Side-chain swaps in a nanobody against a TfoX N-terminal domain-containing protein

The target was a TfoX N-terminal domain-containing protein from the Terrabacteria group.

Target sequence: MPVKPELREQVEAAIMSRGEVTPRNMMGTTAYMVRGRMFAFWVADGLVAKLSDRARQEFLDRKLGALFQGPQGRGFGEWTRLHLEKQDDLPAVLEGAKHAYEYVRGSAEGAPRSKAKRKGRRK

Starting nanobody, numbered sequentially along the chain: EVQLVESGGGLVQPGGSLRLSCTTSTSTVTFFARGWYRQAPGKQRELVASIFYNGYTWYADSMKGRFTISRDNARNTVFLEMNNLTTEDTAVYYCNAFTLPEGDEVDHYWGQGTQVTVSS

Computed backbone of the complex, before any changes:
């Protein structure tokens, strides 16, 4: 069920070998950022990756992952959880992580960046 | 606009227990994770526990076994049950909520904090 450390290390090494990747600790999980935008993060039983509609459908059709959905069926947009239970899962997870990186990095190149904003904090 | 309101802090003797609550204003925002940070005087803020949208939980090593995070989604509330408290647990405890960006930046929301004091 939980991702084995050696599998996680191999995926992380591949992710981190790409340019402009920054890891962030997000409430006890590691997320990977490119150009200020998140493209993948860990949950206990897999890597959640932001995939284009086409890539997401291919992974779902091949049963290589599942839709990443919130409570009551509310979706988290383009997020897909990639199964990573054994060594044989690695090629698909690595390809999914690559797609997520390229997809998010490409989307960020032309988009204007928001200015920093306060988000519900009170002191 | 999302607002987080903590409650349940106070003074407790060593070995005692407290239950913190964090209620989120009514919102259409779907939170990826909610959790608790704490900050003791002169120390950096540290993550204590988190609960993800799918119910998965995470605990800092020093809290594991003593603290339990849970939620009541119908009431938009997250709880932190703290047992076997020691003076080392004295801190301001902050509720935090986190949304996954829709193609953009990460959004965090913070509460105002609630004081927990463990003292004889």
């Amino acid at each position: 069920m939980p991702v084995k450390p050696e599998l996680r290390e191999q995926v992380e090494a591949a992710i981190m070998s790409r340019g402009e990747v920054t890891p962030r600790n997000m409430m006890g999980t590691t997320a990977y950022m490119v150009r200020g935008r998140m493209f993948a993060f860990w949950v206990a039983d897999g890597l959640v990756a932001k995939l284009s509609d086409r890539a997401r459908q291919e992974f779902l059709d091949r049963k290589l992952g599942a839709l990443f959905q919130g409570p009551q069926g509310r979706g988290f947009g383009e997020w897909t959880r990639l199964h990573l239970e054994k060594q044989d899962d690695l090629p698909a997870v690595l390809e999914g992580a690559k797609h997520a990186y390229e997809y998010v990095r490409g989307s960020a190149e032309g988009a204007p960046r928001s200015k920093a904003k306060r988000k519900g904090r009170r002191k | 606009e999302v607002q987080l309101v903590e409650s349940g802090g106070g003074l407790v003797q060593p070995g005692g227990s407290l239950r913190l609550s964090c209620t989120t204003s009514t919102s259409t925002v779907t939170f990826f994770a909610r959790g608790w940070y704490r900050q003791a005087p002169g120390k950096q803020r540290e993550l204590v526990a988190s609960i993800f949208y799918n119910g998965y939980t995470w605990y800092a090593d020093s809290m594991k076994g003593r603290f339990t995070i849970s939620r009541d989604n119908a009431r938009n509330t997250v709880f932190l049950e703290m047992n076997n408290l020691t003076t080392e647990d004295t801190a301001v405890y902050y509720c935090n909520a986190f949304t996954l960006p829709e193609g953009d930046e990460v959004d965090h929301y913070w509460g105002q904090g609630t004081q927990v004091t463990v003292s004889s």

All structures and binding outcomes here were computed, and none came from an experiment.

The first variant combined the binder swaps Ala33Thr and Val106Leu, and computed binding went down. In the starting design, Ala33 in CDR1 lay against target Met27, while Val106 in CDR3 had no stable partner. The variant could not be placed reliably, leaving the cause unclear, and the start remained the running best.

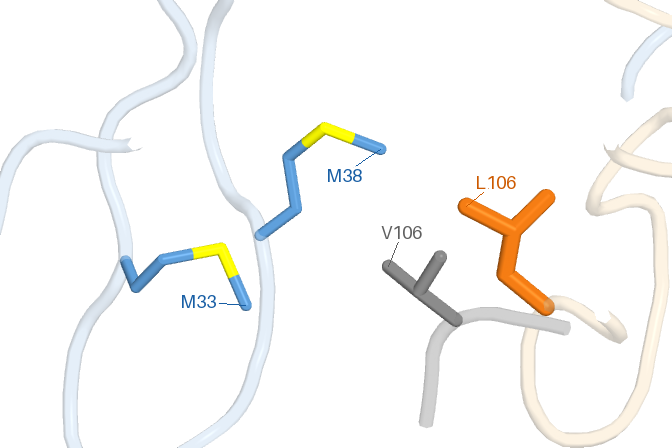
Val106Leu is overlaid on the earlier pose near target Met33 and Met38, with the old side chain gray, the new one orange and target residues blue. The close-ups each come from a single predicted structure, whose polar contacts are dashed; the discussion ignores those that don't recur across predictions.

Phe32Leu with Ala33Leu raised predicted affinity and became the running best. Leu32 kept the phenylalanine's contacts with target Phe41 and Phe68 and added Met26 and Phe76, while Leu33 reached target Met26 as well as Met27. The pose shifted, bringing binder Tyr56 against target Val43 and Asp45. The leucines probably filled this nonpolar surface better, although neither was tested alone.

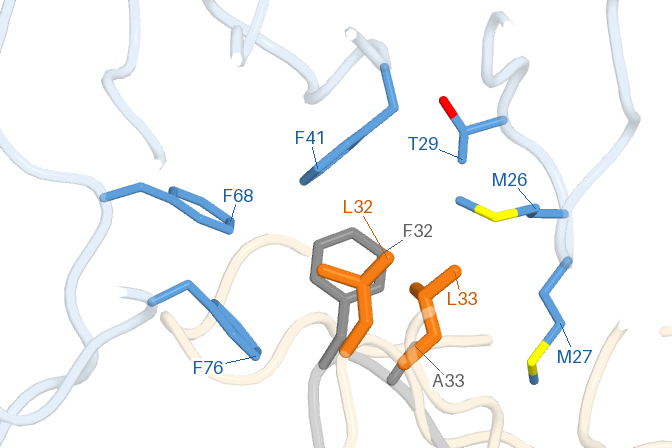
Phe32Leu and Ala33Leu are shown with target Met26, Met27, Phe41, Phe68 and Phe76.

Phe52His and Asn54Phe, both in CDR2, gave a predicted loss and were dropped. Phe52 had rested on target Thr29, Phe41 and Val43, and Asn54 on target Phe68. No dependable pose emerged, so a polar histidine on this patch and crowding by the new phenylalanine were only possible explanations.

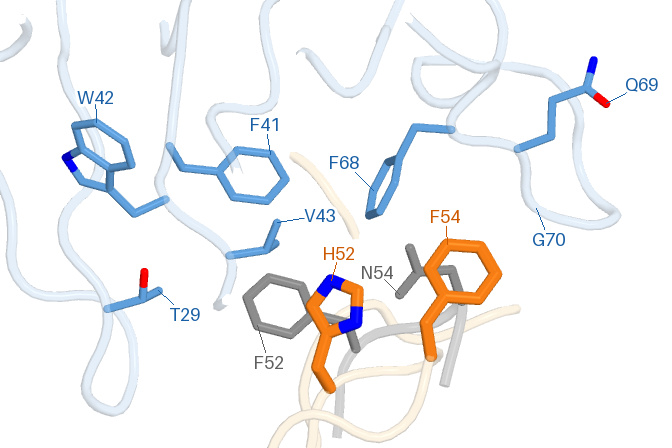
Phe52His and Asn54Phe are shown with target Thr29, Phe41, Val43 and Phe68.

With Leu33Ser and Tyr56Arg, predicted affinity fell sharply, and neither swap was kept. Leu33 had covered target Met26 and Met27, and Tyr56 had touched target Val43 and hydrogen-bonded to Asp45. The variant's placement was uncertain. Serine may have given up the methionine packing, but the arginine could also have contributed.

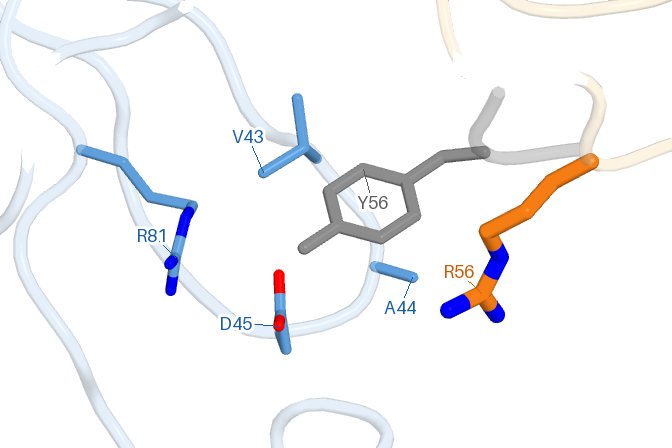
Tyr56Arg is shown with target Val43, Ala44, Asp45 and Arg81.

Tyr53Ile in CDR2 left computed binding about the same and was not adopted. Isoleucine kept contact with target Phe68, Gly70 and Phe76 and added Pro71, but lost the tyrosine's packing on target Gln69 and hydrogen bond to its backbone. The new packing may have offset those losses.

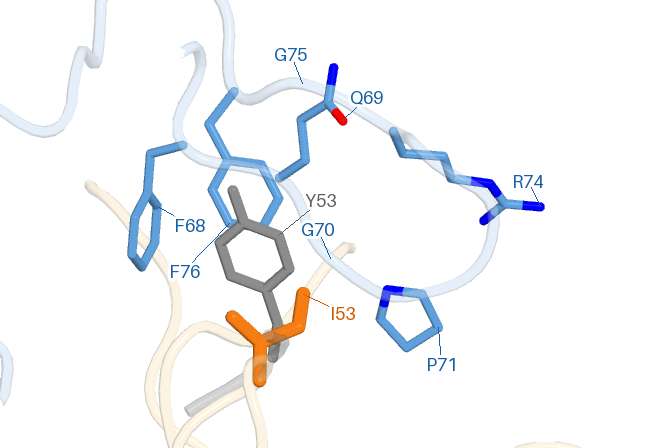
Tyr53Ile is shown with target Phe68, Gln69, Gly70, Pro71 and Phe76.

The CDR3 pair Asp104Gly and Glu105Tyr produced a predicted gain and was carried forward. Both acidic residues had only grazed the target. Gly104 now made a backbone-to-backbone hydrogen bond with target Met38, Tyr105 lay against target Gly36 and Arg37, and the backbone of binder Gly103 bonded to that arginine. Glycine's flexibility and tyrosine's broad ring may together have seated the loop. Elsewhere, binder Tyr53 lost its bond to target Gln69.

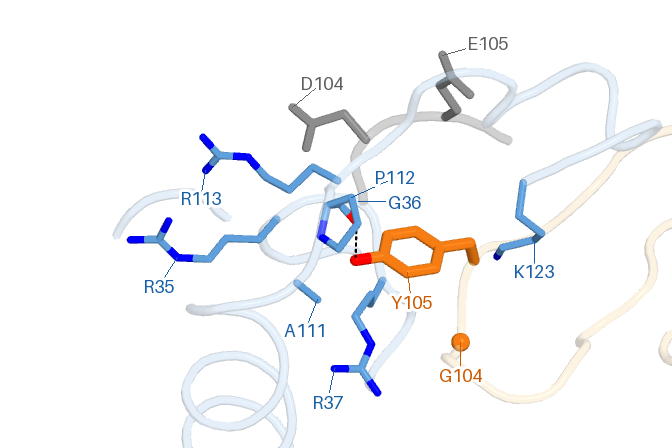
Asp104Gly and Glu105Tyr are shown near target Arg35, Gly36 and Arg37, with the old binder overlaid on the new pose.

Tyr53Val made the nanobody more likely to bind, by the model, and joined the running best. Tyrosine had by then touched target Gly70 and Phe76, whereas valine met target Phe68 and Pro71. A compact nonpolar group appeared to suit this target loop. Isoleucine had been tried before the CDR3 change, so its neutral result could reflect either size or context.

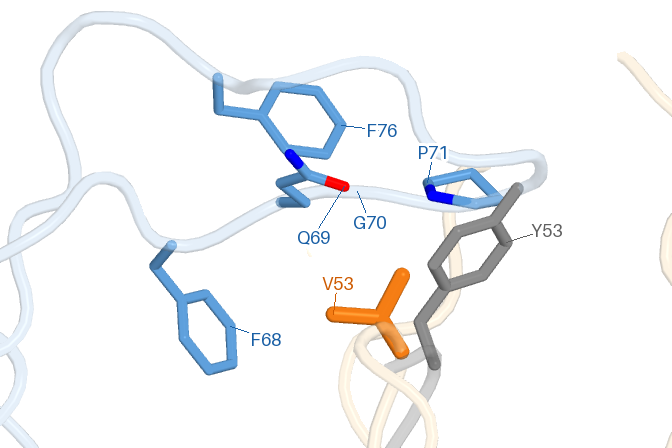
Tyr53Val is shown with target Phe68, Gly70, Pro71 and Phe76.

Computed binding went up with Phe52Met, which was retained. Methionine kept the contacts with target Thr29 and Val43 but not Phe41. Binder Pro101 gained a contact with target Trp79, while binder Val53 lost target Pro71. A flexible nonpolar chain may have fitted this surface more easily than a rigid ring.

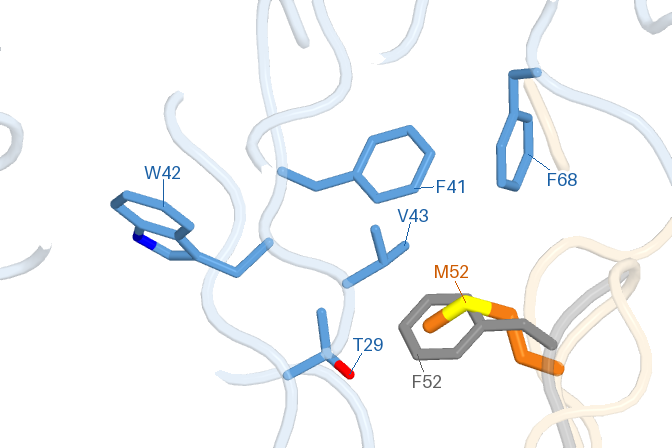
Phe52Met is shown with target Thr29, Phe41, Val43 and Phe68.

Val106Thr was expected to reduce affinity and was discarded. Both side chains sat against target Met38, so the contacts did not explain the difference. Threonine has a hydroxyl where valine has a methyl, which plausibly made it a poorer neighbor for methionine.

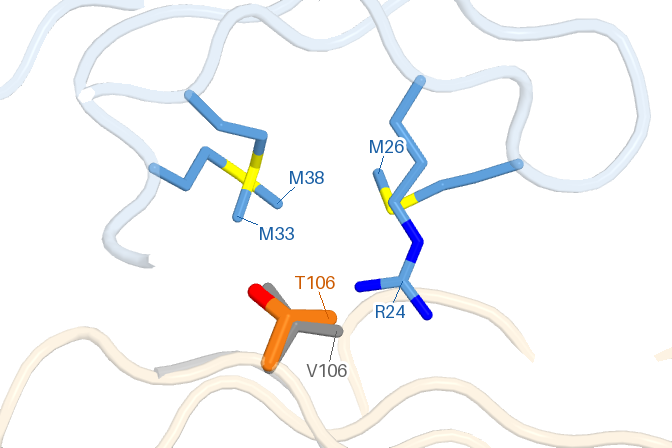
Val106Thr is shown with target Arg24, Met26, Met33 and Met38.

Val29Ser in CDR1 with Trp58Lys in CDR2 lowered predicted affinity, leaving the running best unchanged. Neither original residue had a stable target contact at this stage. Ser29 brushed target Phe76 and Lys58 hydrogen-bonded to the backbone of target Gly28, but binder Thr30 lost its packing on that phenylalanine. A disturbed CDR1 may have outweighed the new bond and added packing by binder Met52 and Val53.

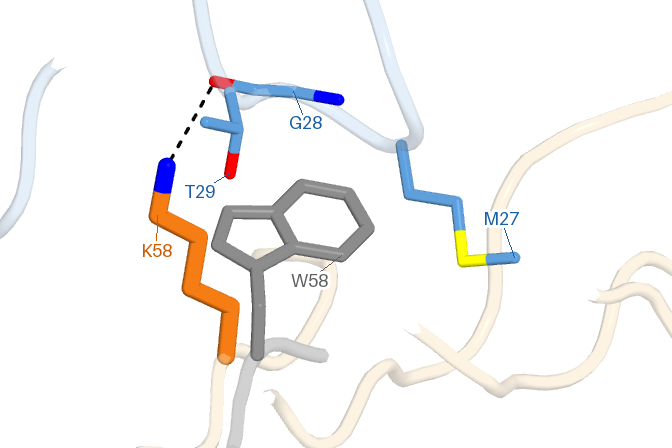
Trp58Lys is shown with target Met27, Gly28 and Thr29.

After Arg34Met in CDR1 and Glu102Asp in CDR3, predicted affinity was essentially unchanged, and the pair was not kept. Either residue at position 34 only skimmed target Met27, and aspartate lost the glutamate's marginal contact with target Lys50. Both positions seemed peripheral.

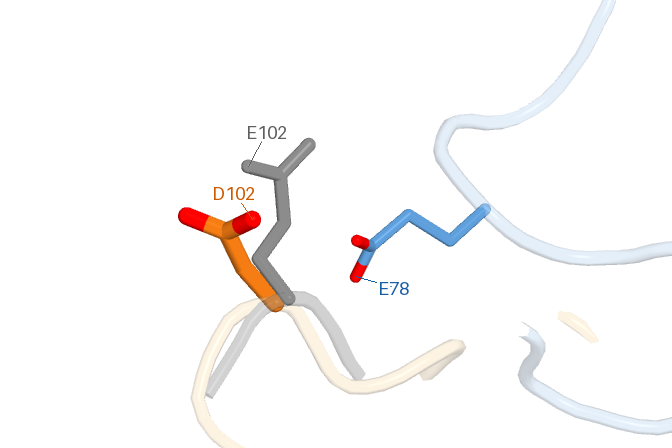
Glu102Asp is shown with target Glu78.

Ser50Leu in CDR2 with Phe98Tyr in CDR3 brought a large predicted loss and was rejected. Leu50 still touched target Met27, and Tyr98 kept target Met26 and Met27 but lost Arg24. Binder Tyr56 and Pro101 also parted from target Ala44 and Trp79, respectively. Both swaps added bulk around the methionines, and either may have crowded them.

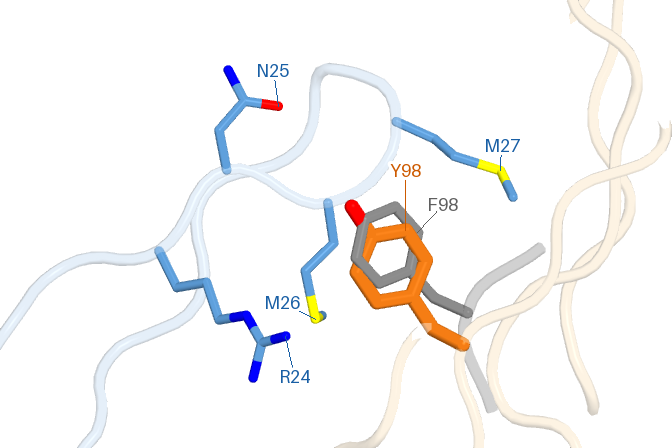
Phe98Tyr is shown with target Arg24, Asn25, Met26 and Met27.

Met52Val sent computed binding far down, so methionine stayed. Where Met52 had packed against target Thr29 and Val43, valine made only glancing contact with target Val43 and Phe68. The short, branched side chain apparently lacked the necessary reach.

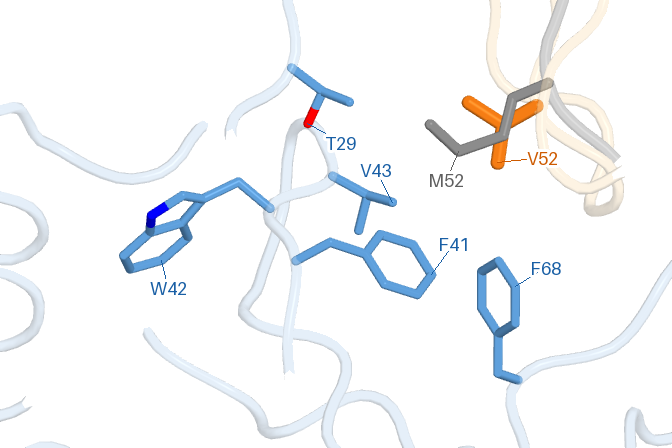
Met52Val is shown with target Thr29, Phe41, Val43 and Phe68.

The CDR3 swap Leu100Thr made the nanobody much less likely to bind, by the model, and was dropped. Leucine had nestled among target Phe41, Phe76 and Trp79, whereas threonine found no lasting contact. The pose shifted, separating binder Pro101 from target Met38 and binder Tyr105 from target Gly36. This suggested that Leu100 anchored the loop on the aromatic cluster.

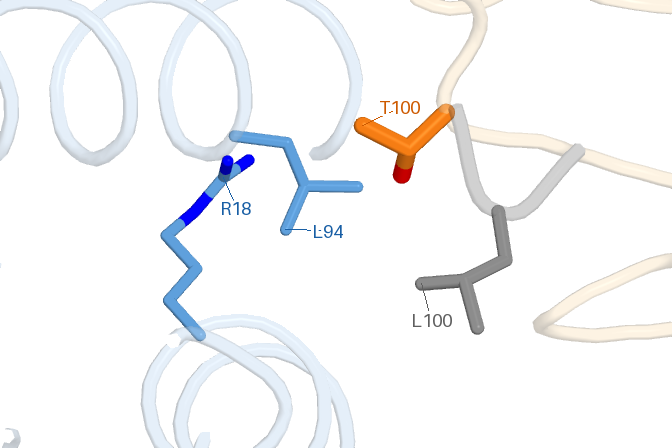
Leu100Thr is shown with target Arg18 and Leu94, with the old binder overlaid on the new pose.

Predicted affinity fell with Asn96Leu in CDR3, and asparagine was kept. Both residues contacted target Met27, but binder Pro101 lost target Trp79. The local contacts offered no explanation, though asparagine may have helped hold the loop's shape.

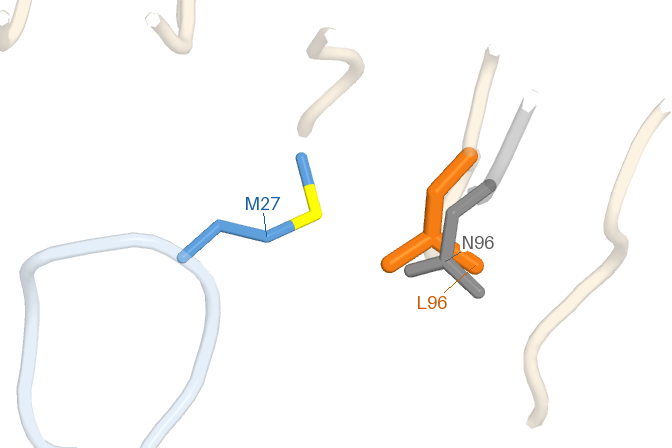
Asn96Leu is shown with target Met27.

Tyr56Asp with Phe98Ile was expected to enhance affinity and became the running best. Asp56 replaced the tyrosine's packing on target Ala44 with a hydrogen bond to its backbone. Ile98 kept target Met26 and Met27 while giving up Arg24. Binder Ser50 gained a hydrogen bond to the backbone of target Met27, and binder Met52 reached target Phe41 and Phe68. The smaller side chains may have allowed a closer fit, though their effects were not separated.

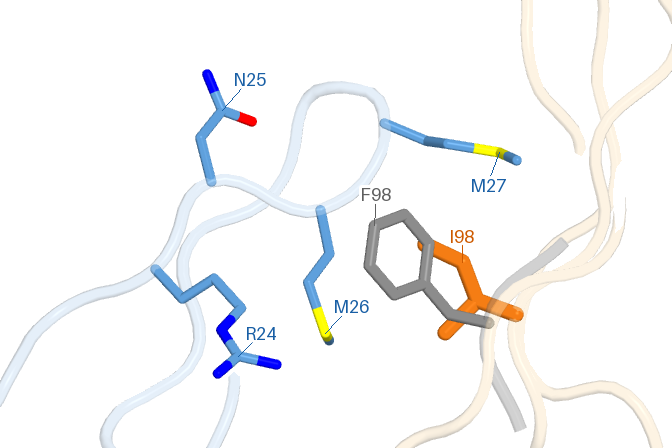
Phe98Ile is shown with target Arg24, Asn25, Met26 and Met27.

This last variant was the best overall, with a confidently modelled interface and a large predicted gain over the start. It carried Phe32Leu, Ala33Leu, Phe52Met, Tyr53Val, Tyr56Asp, Phe98Ile, Asp104Gly and Glu105Tyr.

Final sequence: EVQLVESGGGLVQPGGSLRLSCTTSTSTVTFLLRGWYRQAPGKQRELVASIMVNGDTWYADSMKGRFTISRDNARNTVFLEMNNLTTEDTAVYYCNAITLPEGGYVDHYWGQGTQVTVSS

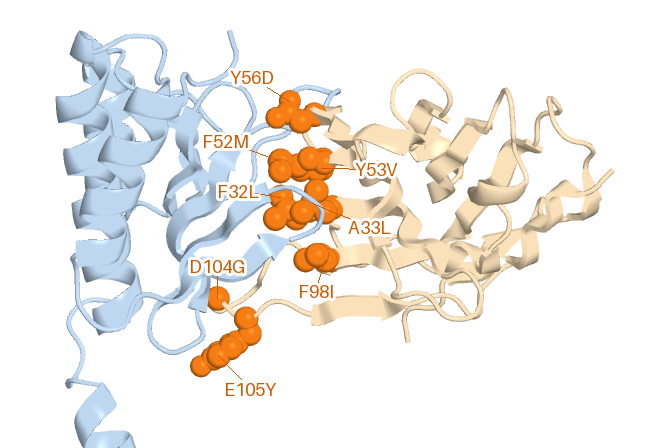
The final complex is shown with the target pale blue, the binder pale orange and side chains that differ from the start as orange spheres.

Overall, the predictions favored well-sized aliphatic side chains on the target's methionines and aromatic rings. Binder Leu33 and Ile98 covered target Met26 and Met27, while binder Leu32, Val53 and Leu100 shared the surface formed by target Phe41, Phe68, Phe76 and Trp79. Single swaps gave the clearest support for a long, flexible methionine at binder position 52, leucine at 100 and valines at 53 and 106. Paired swaps supported binder Asp56 and Gly104, which hydrogen-bonded to the target backbone, and Tyr105 beside target Arg37.

The predictions disfavored a short side chain at binder position 52, polar threonine at 100 or 106, and leucine in place of Asn96. Less certainly, because the swaps came in pairs, they also argued against small polar residues at 33, arginine at 56 and added bulk at 50 and 98.